# Side-chain replacements in a minibinder against a wall-associated receptor kinase galacturonan-binding protein

Target sequence: MWWMRVILVLLLPFSFLFQQGTCSASTEQEHTCLPSSCGKISNISYPFRLKDDPIHCGDSRYELSCANNVTTLYLYSGKYHVQSINYNNFTIRLVDPGVQQSNCSSLPRYFLSRSDFCDTYEYEDKHCKDPYQAVVEEDPSALLFEHIVYLNCSHQVTNSPKYVNTSSCLNLNSKSKGYYIYAMAGDLIAQDFQVGCHVKLVTPTSWSGLQRNQVLSYDVMHKALVYGFDISWFNLPCKNLCGDSDYCSFNYTTEKLHCYRFCHNFWGGDRDDRFCGKIYLYLSILF

Starting minibinder, 91 residues: MLELNLGNVHIKIEFGEDASLVRVKIIDKETGEVKVIKRGVKTAEDAFKYAKDMVVRILSVDLNPDTEAEEYIKIIYEALDKLKEEYEKSK

Folding the sequences together gives this model.
């Protein structure tokens, strides 16, 4: 009976100190990083923050601006309006500020293509370190968006259905200036090349309606501009998870990041025929 | 391999063994901007087709140079067609 009272007294102080210490650490970290909002964007959380948010609640490369209830993001040479943030798949959707839903004569203000993103081109002996990505995986064909390409032609194009006439919306007097404006969904390829046509503007869109439409009109393409485009920020959580690993991928089925750490300690292995390189390649094919 | 200097633009087009790979590198010497596209292919026909597609994309969209892009594209296409003929003769 006496030893039970001694054990109870010793356990109570110890249990209280342990519980108090655990709660304080967890509570303190959670209370300092509440979601913020700007206009229709109601959940601005890590890695994003507004300028007035606590600095530790976001990453400086992912800082957003709020003005007149519009959330904006600076991306390369442009300032874009944020339409949504998806924390499950690490994407953010943007719209060019020149595009107006009610005015199909409105155009994107900024020239933006896959080539502005370092993850879509091979850089010798370097990995992309930009805060945003145009692809989910290291495959340039796995773009998060398609291009809309605007061409100024010295002649009418009648031999290519990819050249969509814009005169219904872009009321430019072609007779007085001797040129014609076309829009094209997708990449300009060798089959599409026309002597006397020059690219004037390129803009991205992630609107799935482009694929669903059998015949494209410029009114349909304008809807794609209004929808905007997705870019990814998965490299940040990927780097935080994988550390020194050169390889990270996103699993669409589990919605989780996966690290490939097998090869970074392999001596003399700077070629594709490394043992762990073979294992890595097999896993990448499966996903 | 095809390598050309056209005004301020340097172009290098590389093919893998039996044209299993195509790599297009274009440098704008005035800005120092470099664009590279690489793709694995199954046939030589596809390798030369993709080389042309990559050249048009880089010169018309990615670099978007002045009025001379059309002339460069024509010159590169002629060089690619000649190289393809030489490849087919050696096969």
């Amino acid at each position: 009976m006496w030893w039970m009272r001694v054990i109870l007294v010793l356990l109570l102080p110890f249990s209280f100190l342990f519980q108090q210490g655990t709660c304080s650490a967890s509570t303190e970290q959670e209370h300092t990083c509440l979601p913020s909002s700007c206009g229709k964007i109601s959940n601005i959380s890590y890695p994003f923050r507004l300028k007035d948010d606590p600095i530790h609640c976001g990453d400086s490369r992912y800082e957003l601006s709020c003005a007149n209830n519009v959330t904006t993001l600076y991306l390369y040479s442009g300032k874009y309006h944020v339409q949504s943030i998806n924390y499950n798949n690490f994407t953010i959707r943007l719209v060019d500020p020149g595009v107006q839903q009610s005015n199909c004569s409105s155009l994107p203000r900024y020239f933006l293509s896959r080539s502005d993103f370092c993850d879509t081109y091979e850089y010798e002996d370097k990995h992309c370190k930009d805060p945003y990505q145009a692809v989910v995986e290291e495959d340039p064909s796995a773009l998060l968006f398609e291009h809309i390409v605007y061409l100024n032609c010295s002649h009418q194009v009648t031999n290519s259905p990819k050249y969509v006439n814009t005169s219904s919306c872009l009321n430019l007097n072609s007779k007085s200036k001797g040129y014609y404006i076309y829009a094209m969904a997708g990449d300009l390829i060798a089959q599409d090349f026309q002597v006397g046509c020059h690219v004037k503007l390129v803009t991205p869109t992630s609107w799935s309606g482009l694929q669903r439409n059998q015949v494209l009109s410029y009114d349909v393409m304008h809807k794609a501009l209004v929808y905007g485009f997705d870019i990814s920020w998965f490299n940040l959580p990927c780097k935080n998870l994988c550390g020194d690993s050169d390889y990270c991928s996103f699993n669409y089925t589990t919605e989780k990041l996966h690290c490939y750490r097998f090869c970074h300690n392999f001596w003399g292995g700077d070629r594709d025929d490394r043992f762990c390189g073979k294992i890595y390649l097999y896993l990448s094919i499966l996903f | 391999m095809l390598e050309l200097n056209l005004g301020n633009v340097h172009i290098k087009i590389e093919f893998g063994e039996d044209a299993s790979l195509v790599r297009v590198k274009i440098i704008d010497k005035e800005t120092g901007e470099v664009k590279v596209i690489k793709r694995g292919v199954k046939t030589a026909e596809d390798a030369f087709k993709y080389a042309k597609d990559m050249v048009v994309r880089i010169l018309s969209v990615d670099l978007n140079p002045d009025t001379e892009a059309e002339e460069y594209i024509k010159i590169i296409y002629e060089a690619l067609d000649k190289l393809k003929e030489e490849y087919e003769k050696s096969k």

The target was a wall-associated receptor kinase galacturonan-binding protein from the NPAAA clade, possibly a single domain of it. The site combined a largely hydrophobic surface (target L188, I189, A190, F193, V195, V199 and V202) with more polar features (target R114, S115, Y121, E122, D187 and H198). The binder met it with two helices, their connecting loop and two strands.

All structures and changes in binding described here were computed, and none was checked by experiment. Residues belong to the binder unless labelled as the target's, and each trial was made from and compared with the best design so far.

## The helices and their connecting loop

Trial 1, V56→I/D62→Q, greatly reduced predicted binding. In helix 1, V56 had nestled against target L188, I189 and A190, while D62 had hydrogen-bonded to target S115. The variant could not be placed reliably on the target. Both replacements added bulk, so crowding was plausible, but their effects could not be separated.

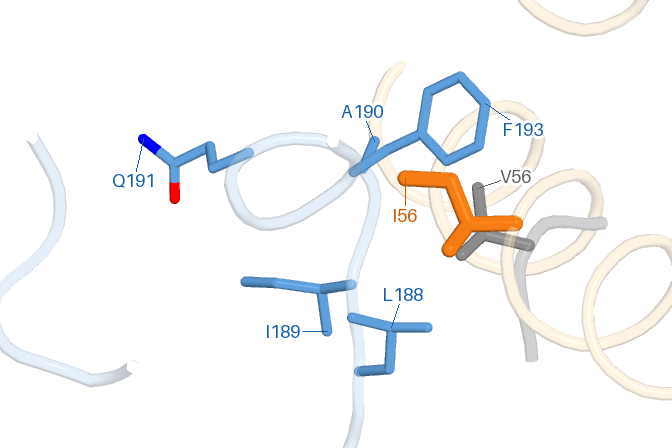
V56→I overlaid on the earlier pose near target L188, I189 and A190, with the old side chain gray, the new one orange and target residues blue. Throughout, dashed lines are the polar contacts of just the one model drawn; the text counts only contacts that most of the models share.

In trial 2, K52→Y/N64→D, predicted binding fell sharply. K52 in helix 1 had only grazed target A190, and N64 in the loop had rested on target F111. No dependable pose emerged for the variant. A bulky ring at 52 or a negative charge beside the target's phenylalanine could have been responsible.

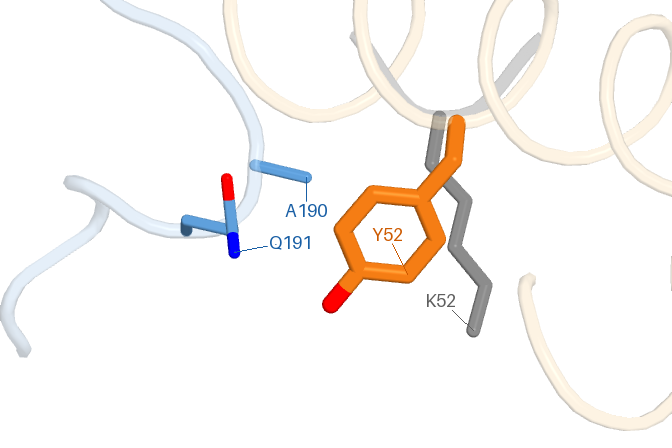
K52→Y overlaid on the earlier pose, beside target A190 and Q191.

Trial 3 introduced V61→I/Y77→F and improved predicted binding. In helix 1, V61 had touched target V199 and V202, whereas I61 touched target D187 and V202. In helix 2, F77 kept the tyrosine's contact with target A190. Isoleucine may have filled the space better, or a ring without a hydroxyl may have suited the nonpolar alanine. Both replacements were carried forward.

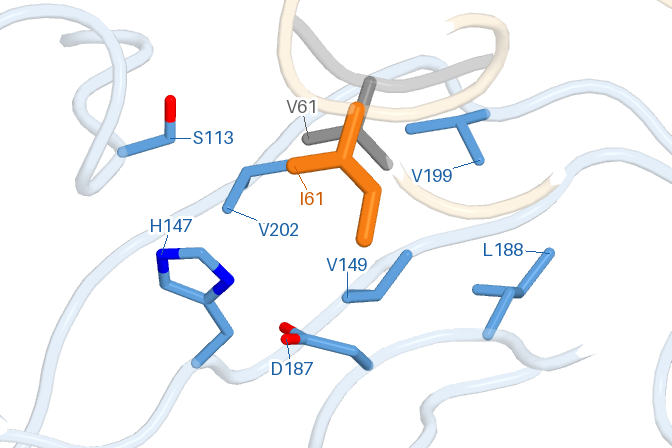
V61→I among target D187, L188, V199 and V202.

With D66→S/T67→E in trial 4, predicted binding was essentially unchanged. Both original residues, where the loop entered helix 2, had brushed target H198. E67 still did, while S66 had no lasting contact. R57 and I61 also stopped packing against target D187, at no evident net cost. The pair was not kept.

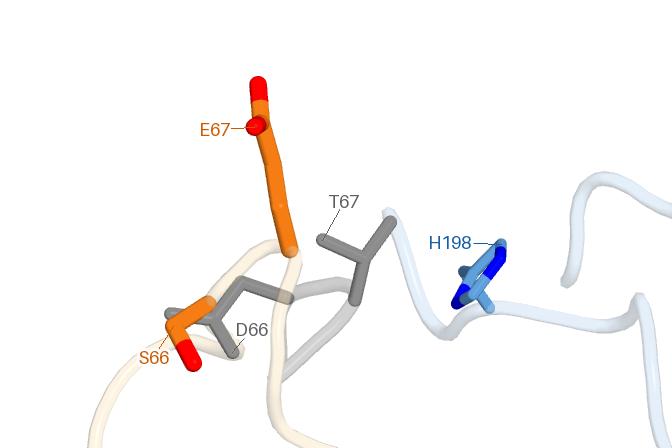
D66→S and T67→E next to target H198.

## Strand 4 and the helical face

Trial 5, V34→Y/V36→K, reduced predicted binding. On strand 4, V36 had packed against target E122, but K36 only skimmed target T120 and E122, forming no salt bridge despite its complementary charge. Y34 lost the valine's faint contacts with target Y121 and Y123. The hydrogen bond from K35 to the backbone of target S115 also disappeared, as did K74's contact with target V195, suggesting a wider loosening.

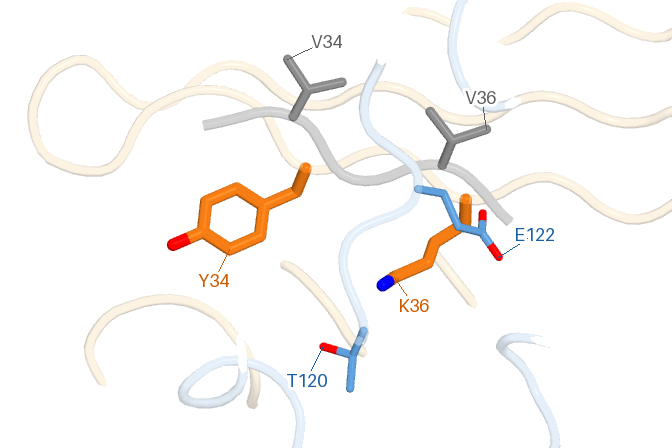
V34→Y and V36→K near target T120 and E122, with the old binder overlaid on the new pose.

For trial 6, V56→D/S60→K, the result was a large reduction in predicted binding. V56 had lain against target L188, I189 and A190, and its helix 1 neighbour S60 had lightly touched target L188 and V199. The variant had no trustworthy pose. Both replacements brought charge to a hydrophobic surface, where shedding water would probably have been costly.

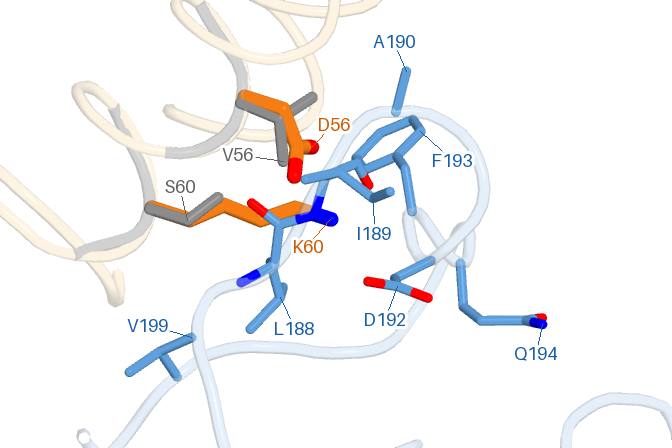
V56→D and S60→K overlaid on the earlier pose, by target L188, I189, A190 and V199.

Trial 7 combined V36→H/I73→W, and predicted binding dropped. H36 traded the valine's packing against target E122 for glancing contacts with target Y121, E122 and E124. In helix 2, W73 still met target F193, but E70 lost that partner and K74 lost target V195. The large indole may have displaced its neighbours, although the looser strand contact was also a possible cause.

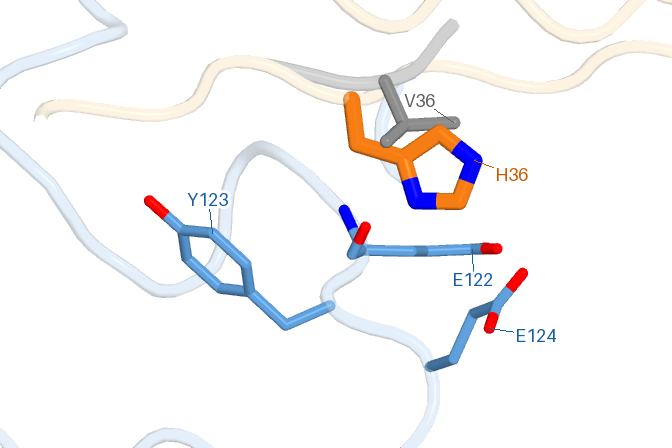
V36→H beside target E122, Y123 and E124.

In trial 8, V34→Y/I61→T left predicted binding about the same. Y34 merely grazed target E124. T61 packed against target V199 and V202, as the similarly shaped valine once had, while R57's packing on target D187 and K74's on target V195 lapsed. A compact, branched side chain seemed sufficient at 61. The tolerance of Y34 here also pointed toward K36 as the likelier problem in trial 5. Neither replacement was retained.

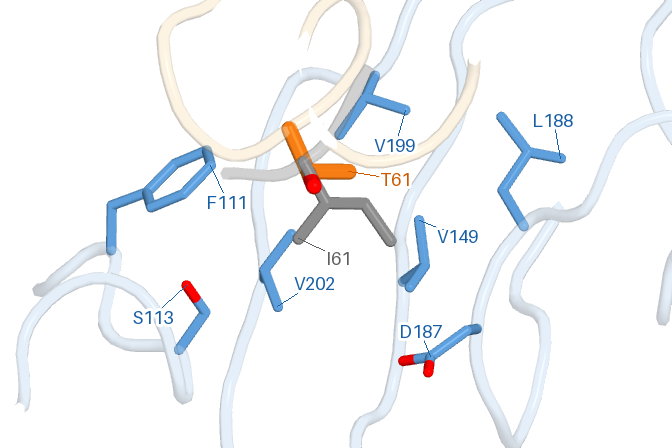
I61→T among target D187, L188, V199 and V202.

Trial 9, E33→L/D62→N, lowered predicted binding. On strand 4, L33 lost the glutamate's marginal contact with target Y121. N62 still hydrogen-bonded to target S115 but no longer packed against it, and I61 lost its contact with target D187. The fit around 62 may have depended on more than a hydrogen bond, though removing either negative charge could also have mattered.

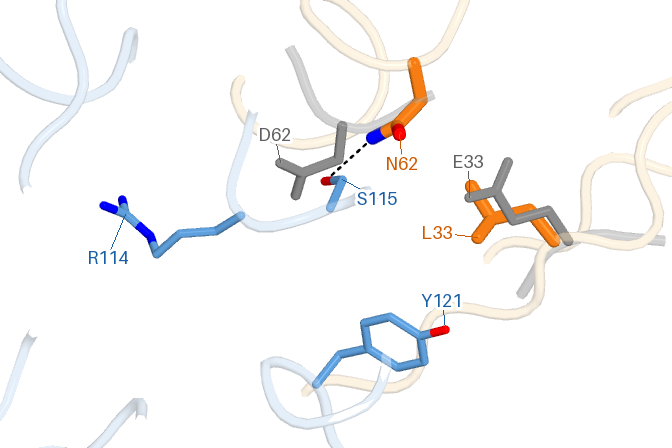
E33→L and D62→N with target R114, S115 and Y121.

## The loop, helix 2 and the flanking contacts

Trial 10 made the loop replacements P65→L/D66→S, which improved predicted binding. Neither proline nor leucine at 65 had a persistent target contact. Where D66 had only brushed target H198, however, S66 packed against target H198 and V199 and hydrogen-bonded to the latter's backbone. Serine had done none of this in trial 4, alongside P65 and E67, so removing the rigid proline may have let the loop settle closer. Both replacements joined the best design so far.

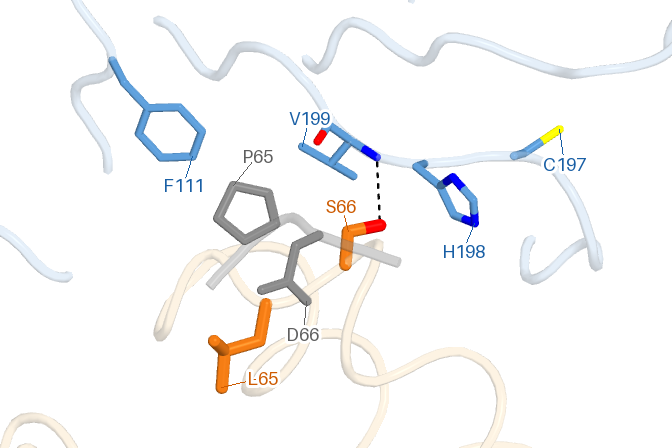
P65→L and D66→S near target F111, C197, H198 and V199.

After K35→N/E70→R in trial 11, predicted binding was far lower. K35 on strand 4 had leaned on target Y121. E70 in helix 2 had packed against target F193, V195 and H198, with hydrogen bonds to target H198 and the backbone of target G196. The variant gave no reliable pose. Arginine, a longer side chain and a hydrogen-bond donor, probably could not stand in for glutamate, and shortening residue 35 may have added to the loss.

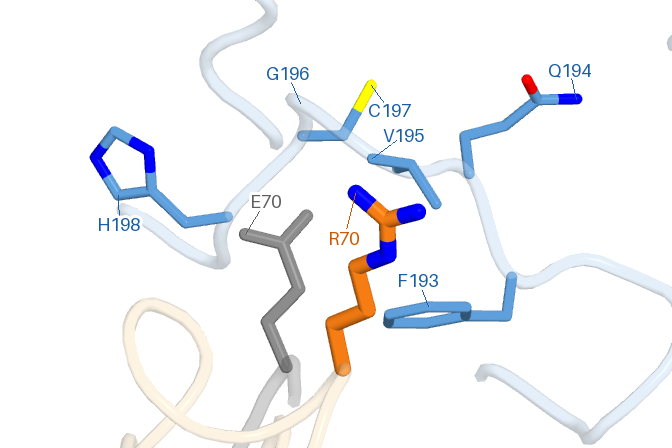
E70→R beside target F193, V195, G196 and H198.

Trial 12, K35→I/I61→K, strongly reduced predicted binding. I35 lost the lysine's contact with target Y121. I61 had by then been sitting against target L188 and V202, whereas K61, in a different binder pose, packed against target F111, hydrogen-bonded to its backbone and formed a salt bridge with target D116. These new interactions evidently did not compensate, perhaps because lysine was ill suited to the original hydrophobic seat.

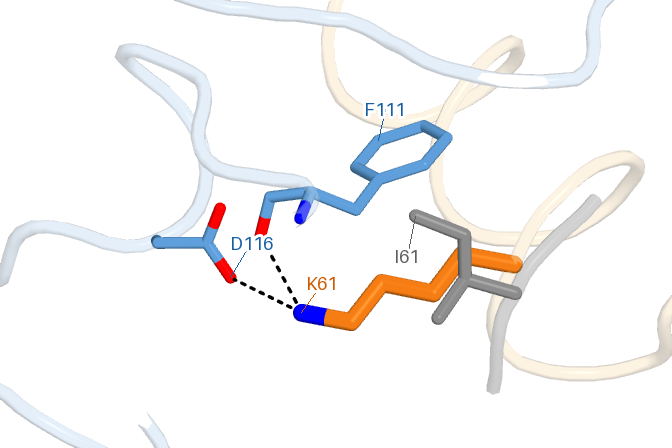
I61→K with target F111 and D116, the old binder overlaid on the new pose.

In trial 13, E33→D/E70→L brought a steep fall in predicted binding. D33 gave up only a slight touch on target H127. The binder shifted, and L70 lay against target F193, C197 and H198 without the glutamate's hydrogen bonds. Losing those bonds seemed the likelier cause, since a leucine side chain could offer only nonpolar contact.

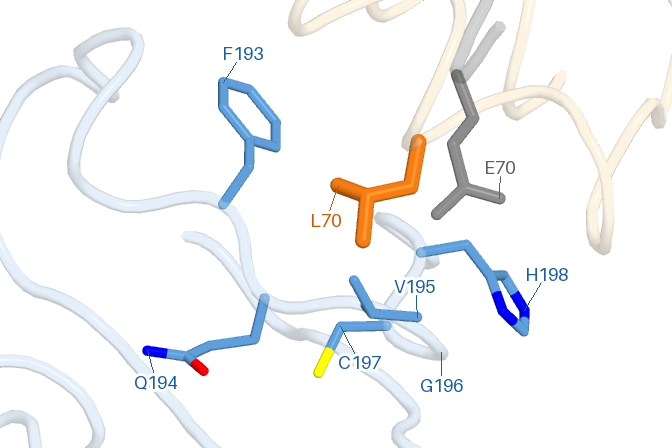
E70→L among target F193, G196, C197 and H198.

Trial 14 paired R23→G/I73→M and reduced predicted binding. R23 on strand 3 had formed salt bridges with target E122 and E124 in the starting design, but by this stage scarcely reached the former. G23 had no stable contact. M73 remained on target F193, while E70 and K74 both lost it. Flexible methionine may have supported that cluster less well, or glycine may have destabilized the strand.

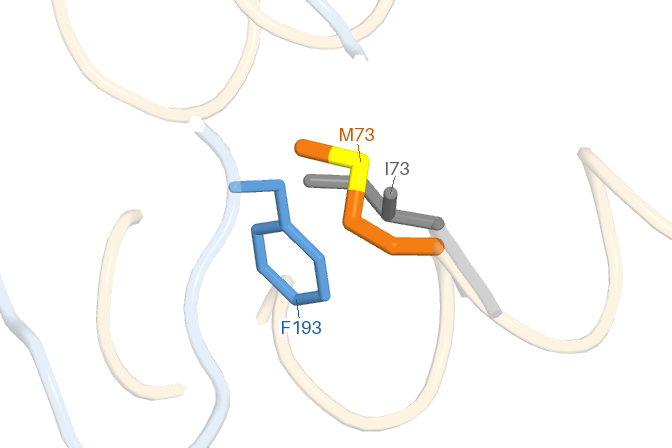
I73→M against target F193.

With E33→N/T67→S, trial 15 showed no appreciable change in predicted binding. N33 lost a fleeting contact with target H127, and S67 packed against target H198 as threonine had. Neither the charge at 33 nor the methyl group at 67 appeared essential here. The best design so far stayed as it was.

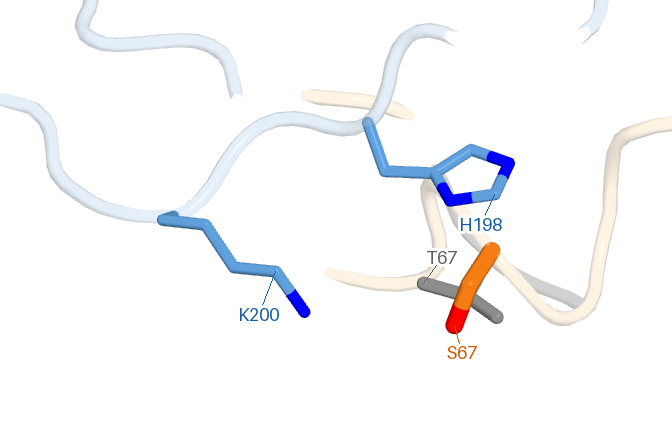
T67→S near target H198 and K200.

Trial 16, S66→K/E70→I, weakened predicted binding. In an altered pose, K66 still touched target H198 but lost the serine's packing and hydrogen bond with target V199. I70 contacted target F193, Q194, C197 and H198, without the glutamate's hydrogen bonds. Together, the lost polar contacts had probably helped align the loop and helix 2.

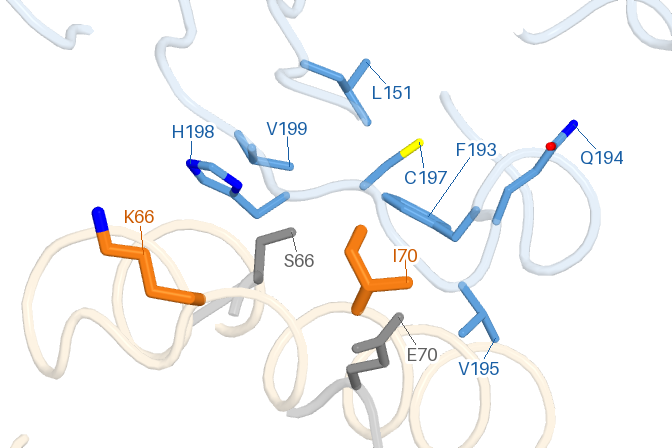
S66→K and E70→I with target F193, Q194, C197, H198 and V199.

## The whole interface

The best design overall came from trial 10 and carried V61→I/P65→L/D66→S/Y77→F. Its predicted binding was greatly improved over the start, and its interface was modelled with confidence.

Final sequence: MLELNLGNVHIKIEFGEDASLVRVKIIDKETGEVKVIKRGVKTAEDAFKYAKDMVVRILSIDLNLSTEAEEYIKIIFEALDKLKEEYEKSK

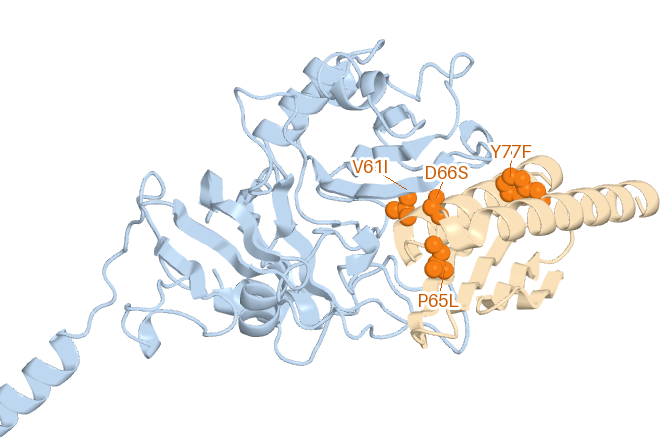
The final complex, with the target pale blue, the binder pale orange and side chains that differ from the start as orange spheres.

The predictions favored a closely fitted nonpolar centre: valine at 56 against target L188, I189 and A190, a compact branched residue at 61 against target V202, isoleucine at 73 on target F193, and phenylalanine at 77 on target A190. Around it, they favored polar side chains, particularly glutamate at 70 for target G196 and H198, serine at 66 (together with leucine at 65) for target V199, and aspartate at 62 beside target S115. K35, V36 and N64 supplied flanking contacts with target Y121, E122 and F111, respectively. D53 hydrogen-bonded to the backbone of target A190 and R57 formed a salt bridge with target D187, though neither was varied.

Positions 34 and 67 appeared more forgiving. The predictions disfavored variants with charge at 56 or 61, extra bulk at 56, 36 or 73, or a basic or nonpolar residue at 70. Because every replacement came with a partner, these preferences remained inferences, with the most consistent support for keeping glutamate at 70.